# Designing a minibinder against a spore cortex-lytic protein

The target, a spore cortex-lytic protein from an Oscillospiraceae bacterium: MAEQGFITARVFSTDAQLPIEGANVTISQPSQNGTQLLASRLTDRNGNISPIAVDTPDRSESLQAGTPAPFTLVDITVDYPGYERILVENAQVFSGIVTQQNLVLIPLQERPQAWNLTEIFQVSAQNL

The starting binder, 91 residues long: DEERKMRAVLAFLMTYIWHLKQQKKAASEDDEDEKAALGFIIYLIREIAEEIEYSGDFSERTLRALSELFRENGLKTFADLLDDLIEEVFQ

The site consists mainly of target strands and loops, with polar Asn24, Thr26 and Asp79 alongside hydrophobic Leu37, Ala39 and Leu42. The binder meets it with helices 1 and 4. All changes are made in the binder, each candidate building on the current lead, the best design so far. Structures and shifts in binding are all computed predictions, not measurements.

## 1. A11E/I17L/K21Q

Would A11E/I17L/K21Q be worth keeping? No, predicted binding declines sharply.

In binder helix 1, Ala11 grazes target Gly22, Asn24 and Asp79, Ile17 rests on target Phe121, and Lys21 has no steady partner. The candidate cannot be placed reliably. Glutamate may crowd position 11 and repel target Asp79, though its effect is not isolated. The starting design remains the current lead.

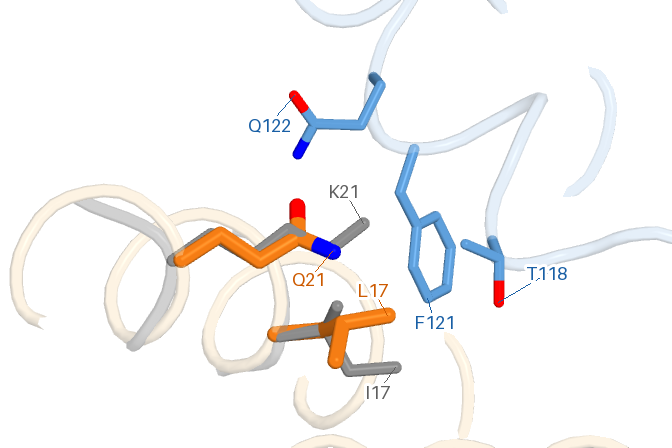
K21Q and I17L on the earlier pose near target Thr118, Phe121 and Gln122, with old side chains gray, new ones orange and target residues blue. Throughout, dashed lines are the polar contacts of just the one model drawn; a bond that most other predictions lack is treated as absent in the text.

## 2. A11S/Q23M/S28K

Is complex formation favored or disfavored by A11S/Q23M/S28K? Favored, in the prediction, and this becomes the current lead.

Where alanine only brushed the surface, binder Ser11 hydrogen-bonds to the backbone of target Gly22 and Asp79 and packs against Ala23 and Asn24. A small hydroxyl satisfying backbone groups plausibly helps, but other contacts change too. Binder Met23 meets target Asn33 more fully than glutamine did, and binder His19 trades packing with target Thr26 for a hydrogen bond to Thr35. Binder loop position 28 stays unengaged.

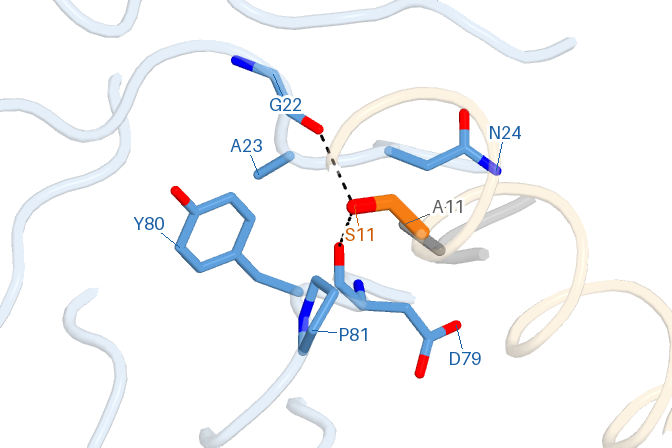
A11S with target Gly22, Ala23, Asn24 and Asp79.

## 3. I17L/Q22H/M23S

Which way does binding move with I17L/Q22H/M23S? Steeply downward, as modelled, so the current lead stays.

Binder Ile17 has no steady contact in the current lead, Gln22 skims the target's Asn33 to Thr35 loop, and Met23 lies against target Asn33. No dependable pose emerges afterward, and these light contacts do not explain so large a loss.

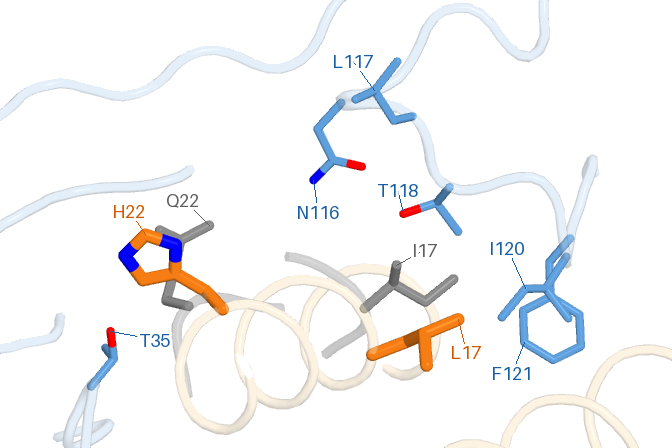
I17L and Q22H with target Thr35, Leu117 and Phe121.

## 4. R7K/F12V/Q22K

If R7K/F12V/Q22K were adopted, would it be worth keeping? Yes, predicted binding improves, making this the current lead.

Binder Lys7 keeps arginine's contact with target Tyr80 and adds Pro81. Binder Val12 retains target Asn24 but gives up phenylalanine's contact with Ser40, while binder position 22 still only skims the loop. The pose shifts, and binder Tyr16 leaves target Leu37. Less bulk may let helix 1 settle better, though no single change can be credited.

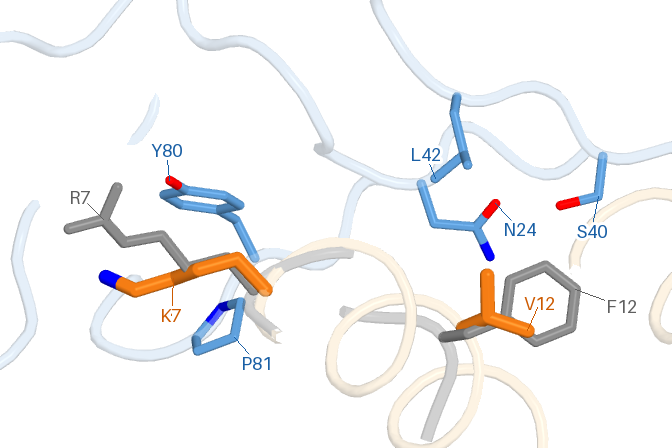
R7K and F12V with target Asn24, Ser40, Tyr80 and Pro81.

## 5. T15G/L85D

Does T15G/L85D favor or disfavor the complex? It is predicted to favor it, and both changes enter the current lead.

Binder Thr15 hydrogen-bonded to target Asn24 and Asp79, which glycine hardly reaches. On binder helix 4, Asp85 replaces leucine's packing against target Leu42 with a hydrogen bond to Ser40. Binder Val12, Tyr16 and His19 gain contacts with target Leu42, Leu37 and Thr26 respectively, while helix 4 loses some other packing. Removing a side chain may let its neighbors fit more closely.

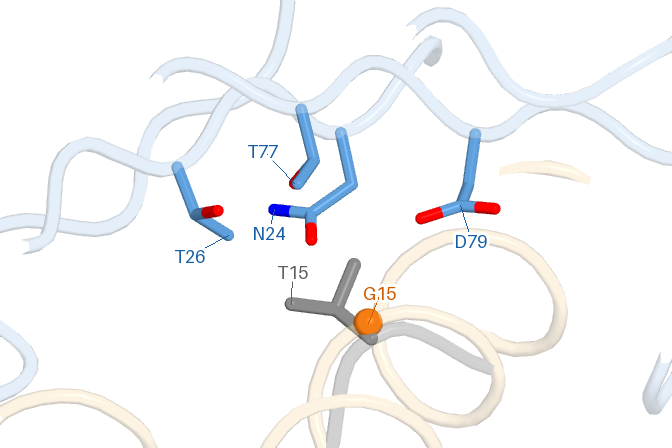
T15G with target Asn24, Thr26, Thr77 and Asp79.

## 6. R4M/A8D/K22L

In which direction does R4M/A8D/K22L take binding? Far downward in the prediction, and it is dropped.

Binder Arg4 forms a salt bridge with target Glu21, Ala8 sits against target Leu42, and Lys22 now rests on target Gly34 and Thr35. The candidate has no reliable pose. Methionine cannot form the bridge, and aspartate would press a charge against leucine, a plausible cost.

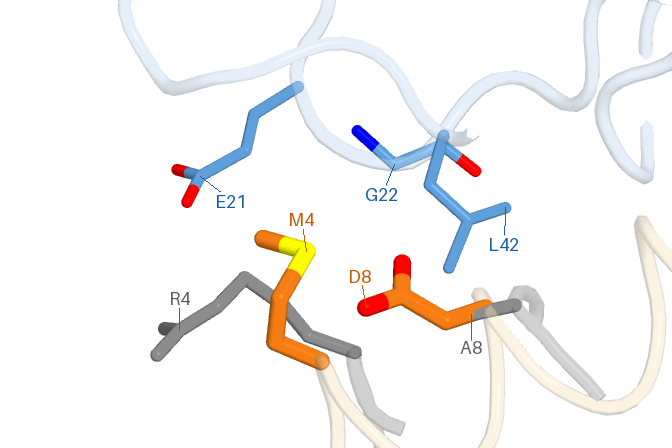
A8D and R4M with target Glu21, Gly22 and Leu42.

## 7. V12Q/M23Y/A49M

Is V12Q/M23Y/A49M worth adopting? No, computed binding falls a long way.

Binder Val12 packs against target Asn24 and Leu42, Met23 grazes the target's Asn33 loop, and Ala49 in helix 2 has no steady contact. The candidate takes a different pose, in which none of the three new residues engages steadily. Polar glutamine may be a poor partner for target Leu42.

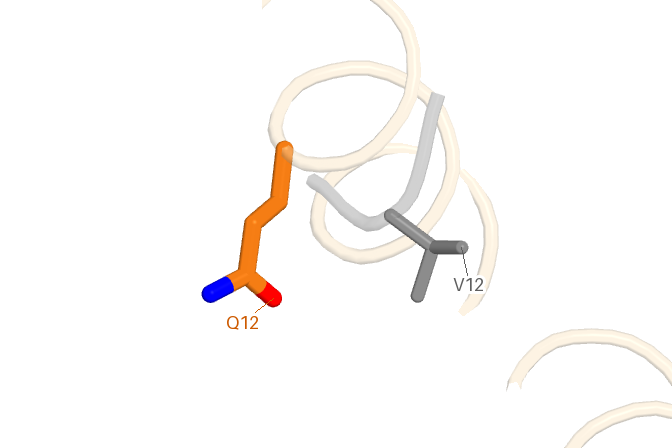
V12Q, with the old binder laid onto the new pose and no target residue near enough to draw.

## 8. R4P/Y16F/E53A

Is association favored or disfavored by R4P/Y16F/E53A? Neither; predicted binding is about the same, and the current lead stands.

Binder Pro4 loses the salt bridge to target Glu21. Binder Phe16 and Ala53 still touch target Leu37 and Leu117 respectively, so those contacts apparently need neither hydroxyl nor carboxylate. The bridge seems dispensable, although new packing, including binder Met14 against target Phe121, may compensate.

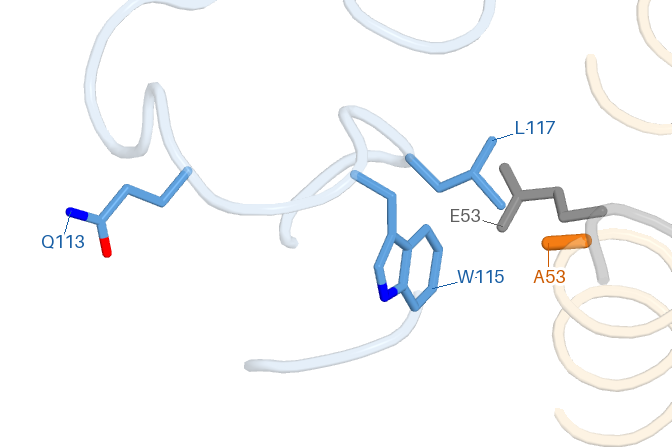
E53A with target Gln113, Trp115 and Leu117.

## 9. H19D/R46Q/E88K

Which way does H19D/R46Q/E88K shift binding? Sharply downward, by prediction, so it is set aside.

Binder His19 hydrogen-bonds to target Thr26 and Thr35 and lies against Leu37. Binder Glu88 touches target Leu42, while binder Arg46 has no steady partner. The candidate's placement is uncertain. Aspartate may be too short to replace histidine's contacts, though the charge reversal at 88 could also matter.

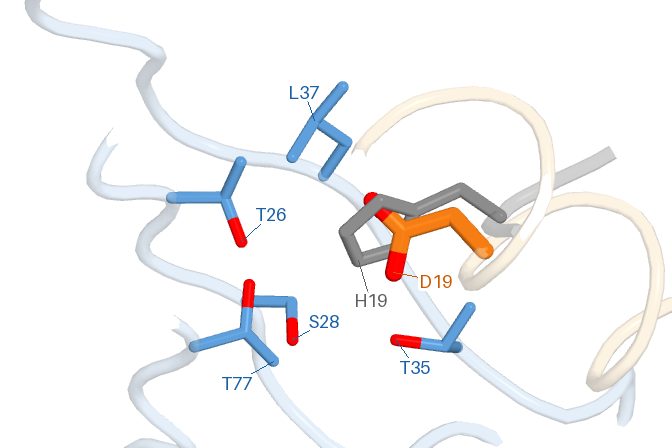
H19D with target Thr26, Thr35 and Leu37.

## 10. S11Y/M14K/H19K

Would S11Y/M14K/H19K earn a place in the design? No, modelled binding is far weaker, with no trustworthy pose.

Besides binder Ser11 and His19, this replaces Met14, which packs against target Asp79, Tyr80, Pro81 and Leu117 and makes a backbone hydrogen bond with Arg85. Tyrosine probably overfills serine's space, and the lysines would bring charge into packed positions. Any of the three could be responsible.

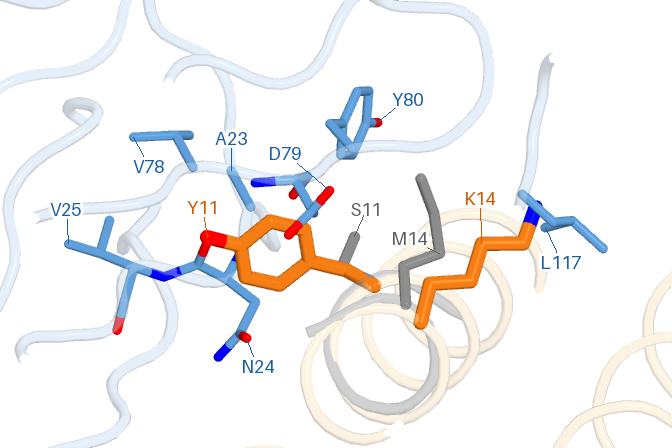
S11Y and M14K on the earlier pose, with target Ala23, Asn24, Asp79 and Leu117.

## 11. A8Y/W18V/E88L

Does A8Y/W18V/E88L help or hinder complex formation? It is predicted to hinder it greatly, and the current lead is kept.

Binder Trp18 spreads over target Thr77, Arg85 and Leu87, while binder Ala8 and Glu88 both meet target Leu42. No clear pose results. Valine probably cannot cover the surface that tryptophan does, and tyrosine may be too bulky at position 8.

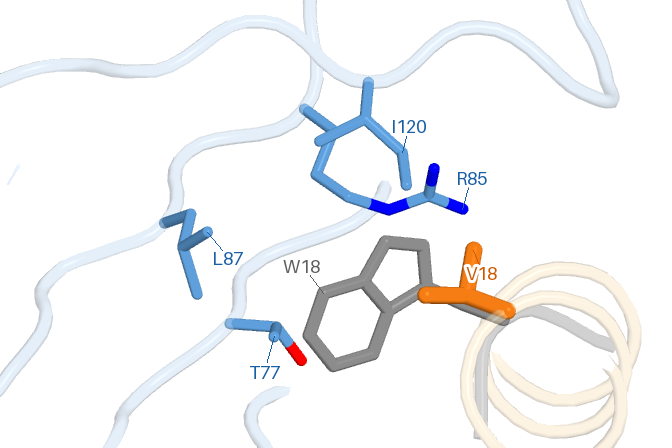
W18V on the earlier pose, with target Thr77, Arg85 and Leu87.

## 12. W18Y/E53G/E88T

Where does binding go with W18Y/E53G/E88T? Far downward, as computed, so nothing carries forward.

The changes affect binder Trp18's broad contact, Glu53's with target Leu117 and Glu88's with target Leu42, and leave no reliable pose. A smaller aromatic ring may not suffice at 18, but glycine could also loosen helix 2, and threonine's part is unresolved.

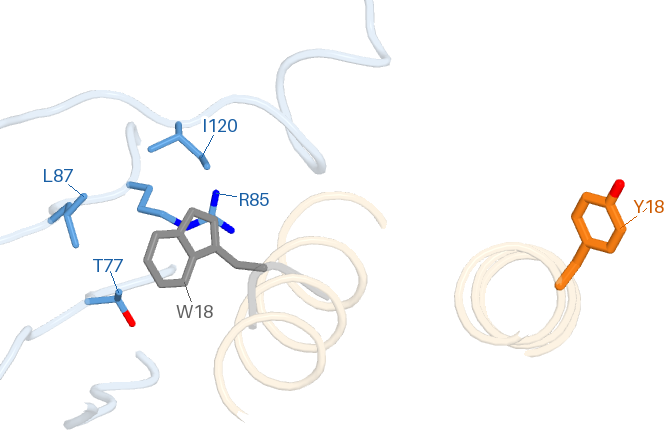
W18Y on the earlier pose, with target Thr77, Arg85 and Leu87.

## 13. R4Y/G15Y

Would R4Y/G15Y be worth retaining? No, expected binding drops steeply, and the candidate cannot be placed with confidence.

Binder Arg4's bridge to target Glu21 was lost without net harm in candidate 8, so suspicion falls mainly on binder position 15. Glycine lies close to target Asn24 and Asp79, where a tyrosine ring would probably push the helix away.

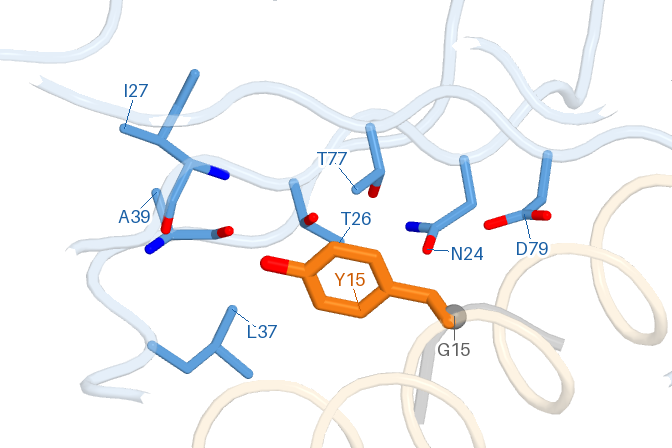
G15Y on the earlier pose, with target Asn24, Thr26, Leu37 and Asp79.

## 14. S11Y/V12W/L81M

Is the complex favored or disfavored by S11Y/V12W/L81M? Strongly disfavored in the prediction, leaving the current lead in place.

Binder Ser11 and Val12 both sit against target Asn24, and binder Leu81 meets target Leu37 and Ala39. The candidate finds no convincing pose. Two large neighboring rings likely crowd helix 1 off the strand, while methionine's effect cannot be separated.

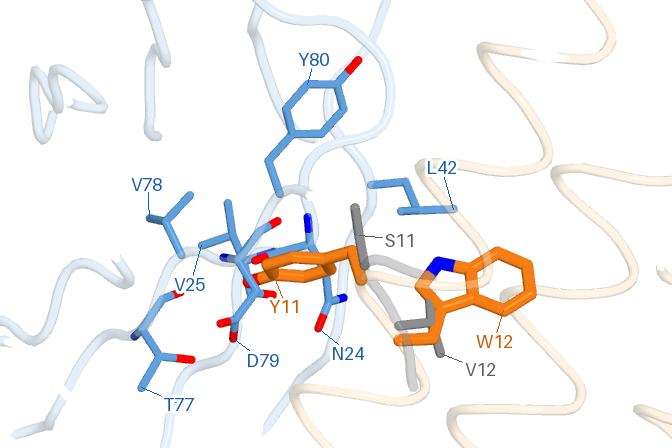
S11Y and V12W on the earlier pose, with target Asn24, Leu42 and Asp79.

## 15. H19E/R46S

In which direction does H19E/R46S move binding? Neither way to speak of, as predicted, so the current lead stays.

Binder Glu19 keeps the hydrogen bond to target Thr35 and the contact with Leu37, but loses Thr26. Binder Lys22 gains a hydrogen bond to target Ser28, some packing elsewhere is lost, and binder position 46 remains unengaged. Compared with candidate 9, this suggests that negative charge is acceptable at 19 if the side chain reaches far enough.

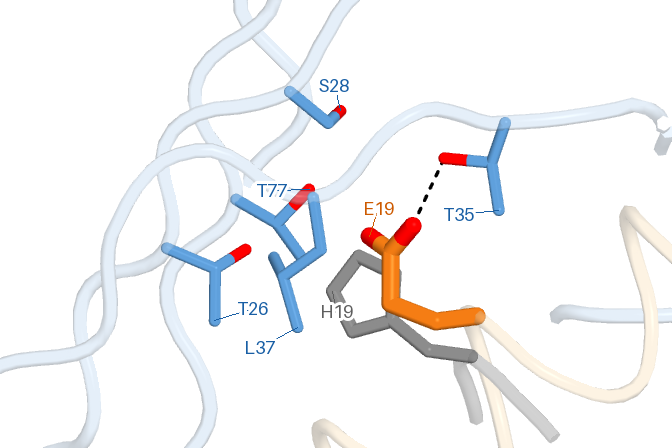
H19E with target Thr26, Ser28, Thr35 and Leu37.

## 16. K7F/V12N/L81R

Should K7F/V12N/L81R be kept? No, predicted binding deteriorates greatly, and no pose is dependable.

In the current lead, binder Lys7 lies along target Tyr80 and Pro81, Val12 against target Asn24 and Leu42, and Leu81 against target Leu37 and Ala39. Asparagine and arginine would put polar groups on largely hydrophobic surfaces, a likely penalty. Phenylalanine's contribution is unknown.

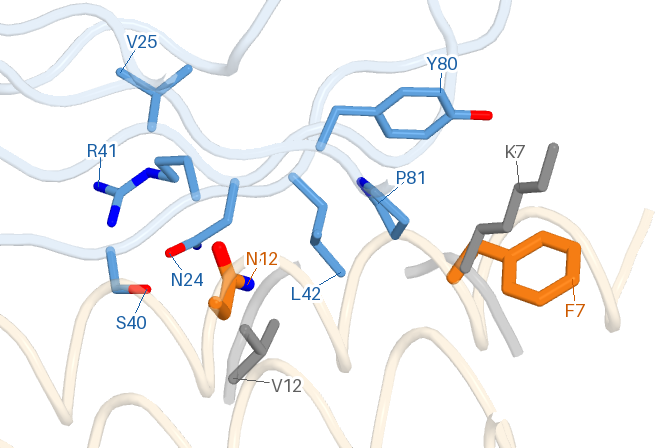
K7F and V12N on the earlier pose, with target Asn24, Leu42, Tyr80 and Pro81.

## 17. S11E/E88T

Does S11E/E88T favor or disfavor association? It heavily disfavors it in the model, and is not kept.

Binder Ser11's hydrogen bonds to the target backbone and Glu88's contact with target Leu42 give way to an uncertain pose. As in candidate 1, glutamate at 11 may be too long, and repelled by target Asp79. However, E88T also appears in candidate 12, so it may share the blame.

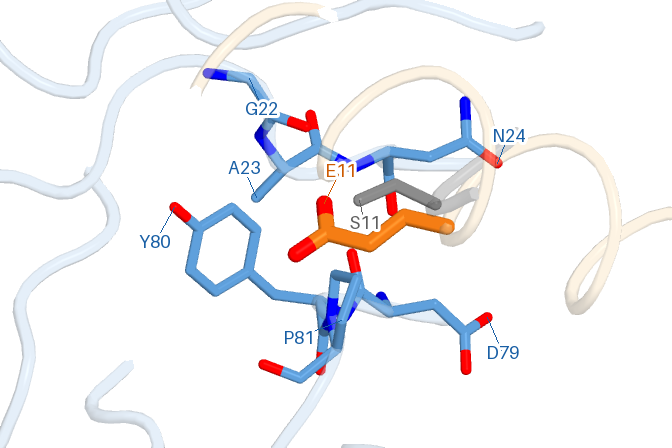
S11E on the earlier pose, with target Gly22, Ala23, Asn24 and Asp79.

## 18. K7R/D85N

Which way does binding go with K7R/D85N? There is no clear predicted movement, and the current lead holds.

Binder Arg7 keeps target Tyr80 but loses Pro81. Binder Asn85 preserves the hydrogen bond to target Ser40 and adds one to its backbone, while binder Glu88 gains one to the backbone of target Leu42. Hydrogen bonding therefore seems to matter more than charge at 85.

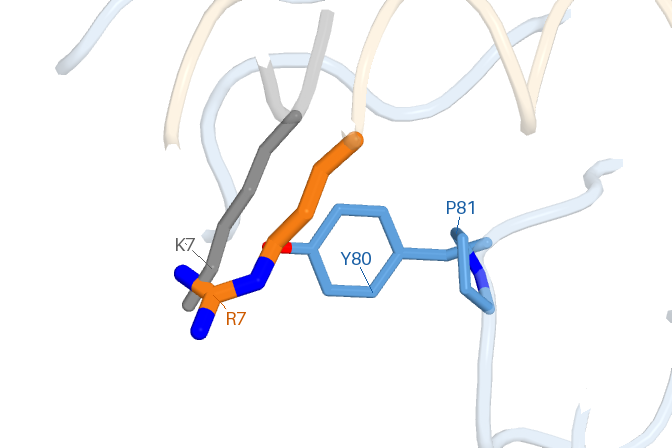
K7R with target Tyr80 and Pro81.

## What this target wants from a binder

The best design is candidate 5, which carries R7K/A11S/F12V/T15G/Q22K/Q23M/S28K/L85D. It is predicted to bind far better than the start, with a confidently modelled interface.

Its sequence: DEERKMKAVLSVLMGYIWHLKKMKKAAKEDDEDEKAALGFIIYLIREIAEEIEYSGDFSERTLRALSELFRENGLKTFADLLDDDIEEVFQ

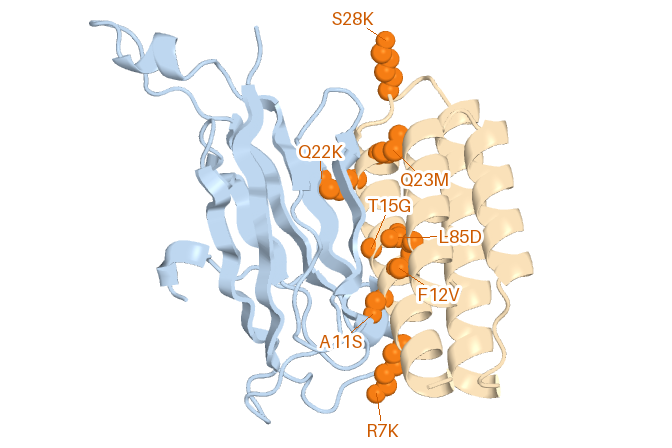
The final complex, with the target pale blue, the binder pale orange and side chains that differ from the start as orange spheres.

The predictions favor a compact face on binder helix 1: Ala8 and Val12 against target Leu42, Ser11 bonding to the backbone of target Gly22 and Asp79, and Gly15 leaving room near target Asn24. Larger binder residues surround it, with Met14 against target Tyr80 and Pro81 and Trp18 across target Thr77, Arg85 and Leu87. Binder position 19 suits histidine or glutamate, either of which hydrogen-bonds to target Thr35, and position 7 accepts lysine or arginine.

On binder helix 4, the predictions favor hydrophobic Phe78 and Leu81 against target Leu37, and aspartate or asparagine at 85 for target Ser40. Binder Arg4's salt bridge appears optional.

They disfavor candidates with bulky or acidic residues at binder positions 8 and 11, tyrosine at 15, amides or tryptophan at 12, aspartate or lysine at 19, or replacements for Met14, Ile17, Trp18, Leu81 or Glu88. Because every change comes in combination with others, each of these preferences remains an inference.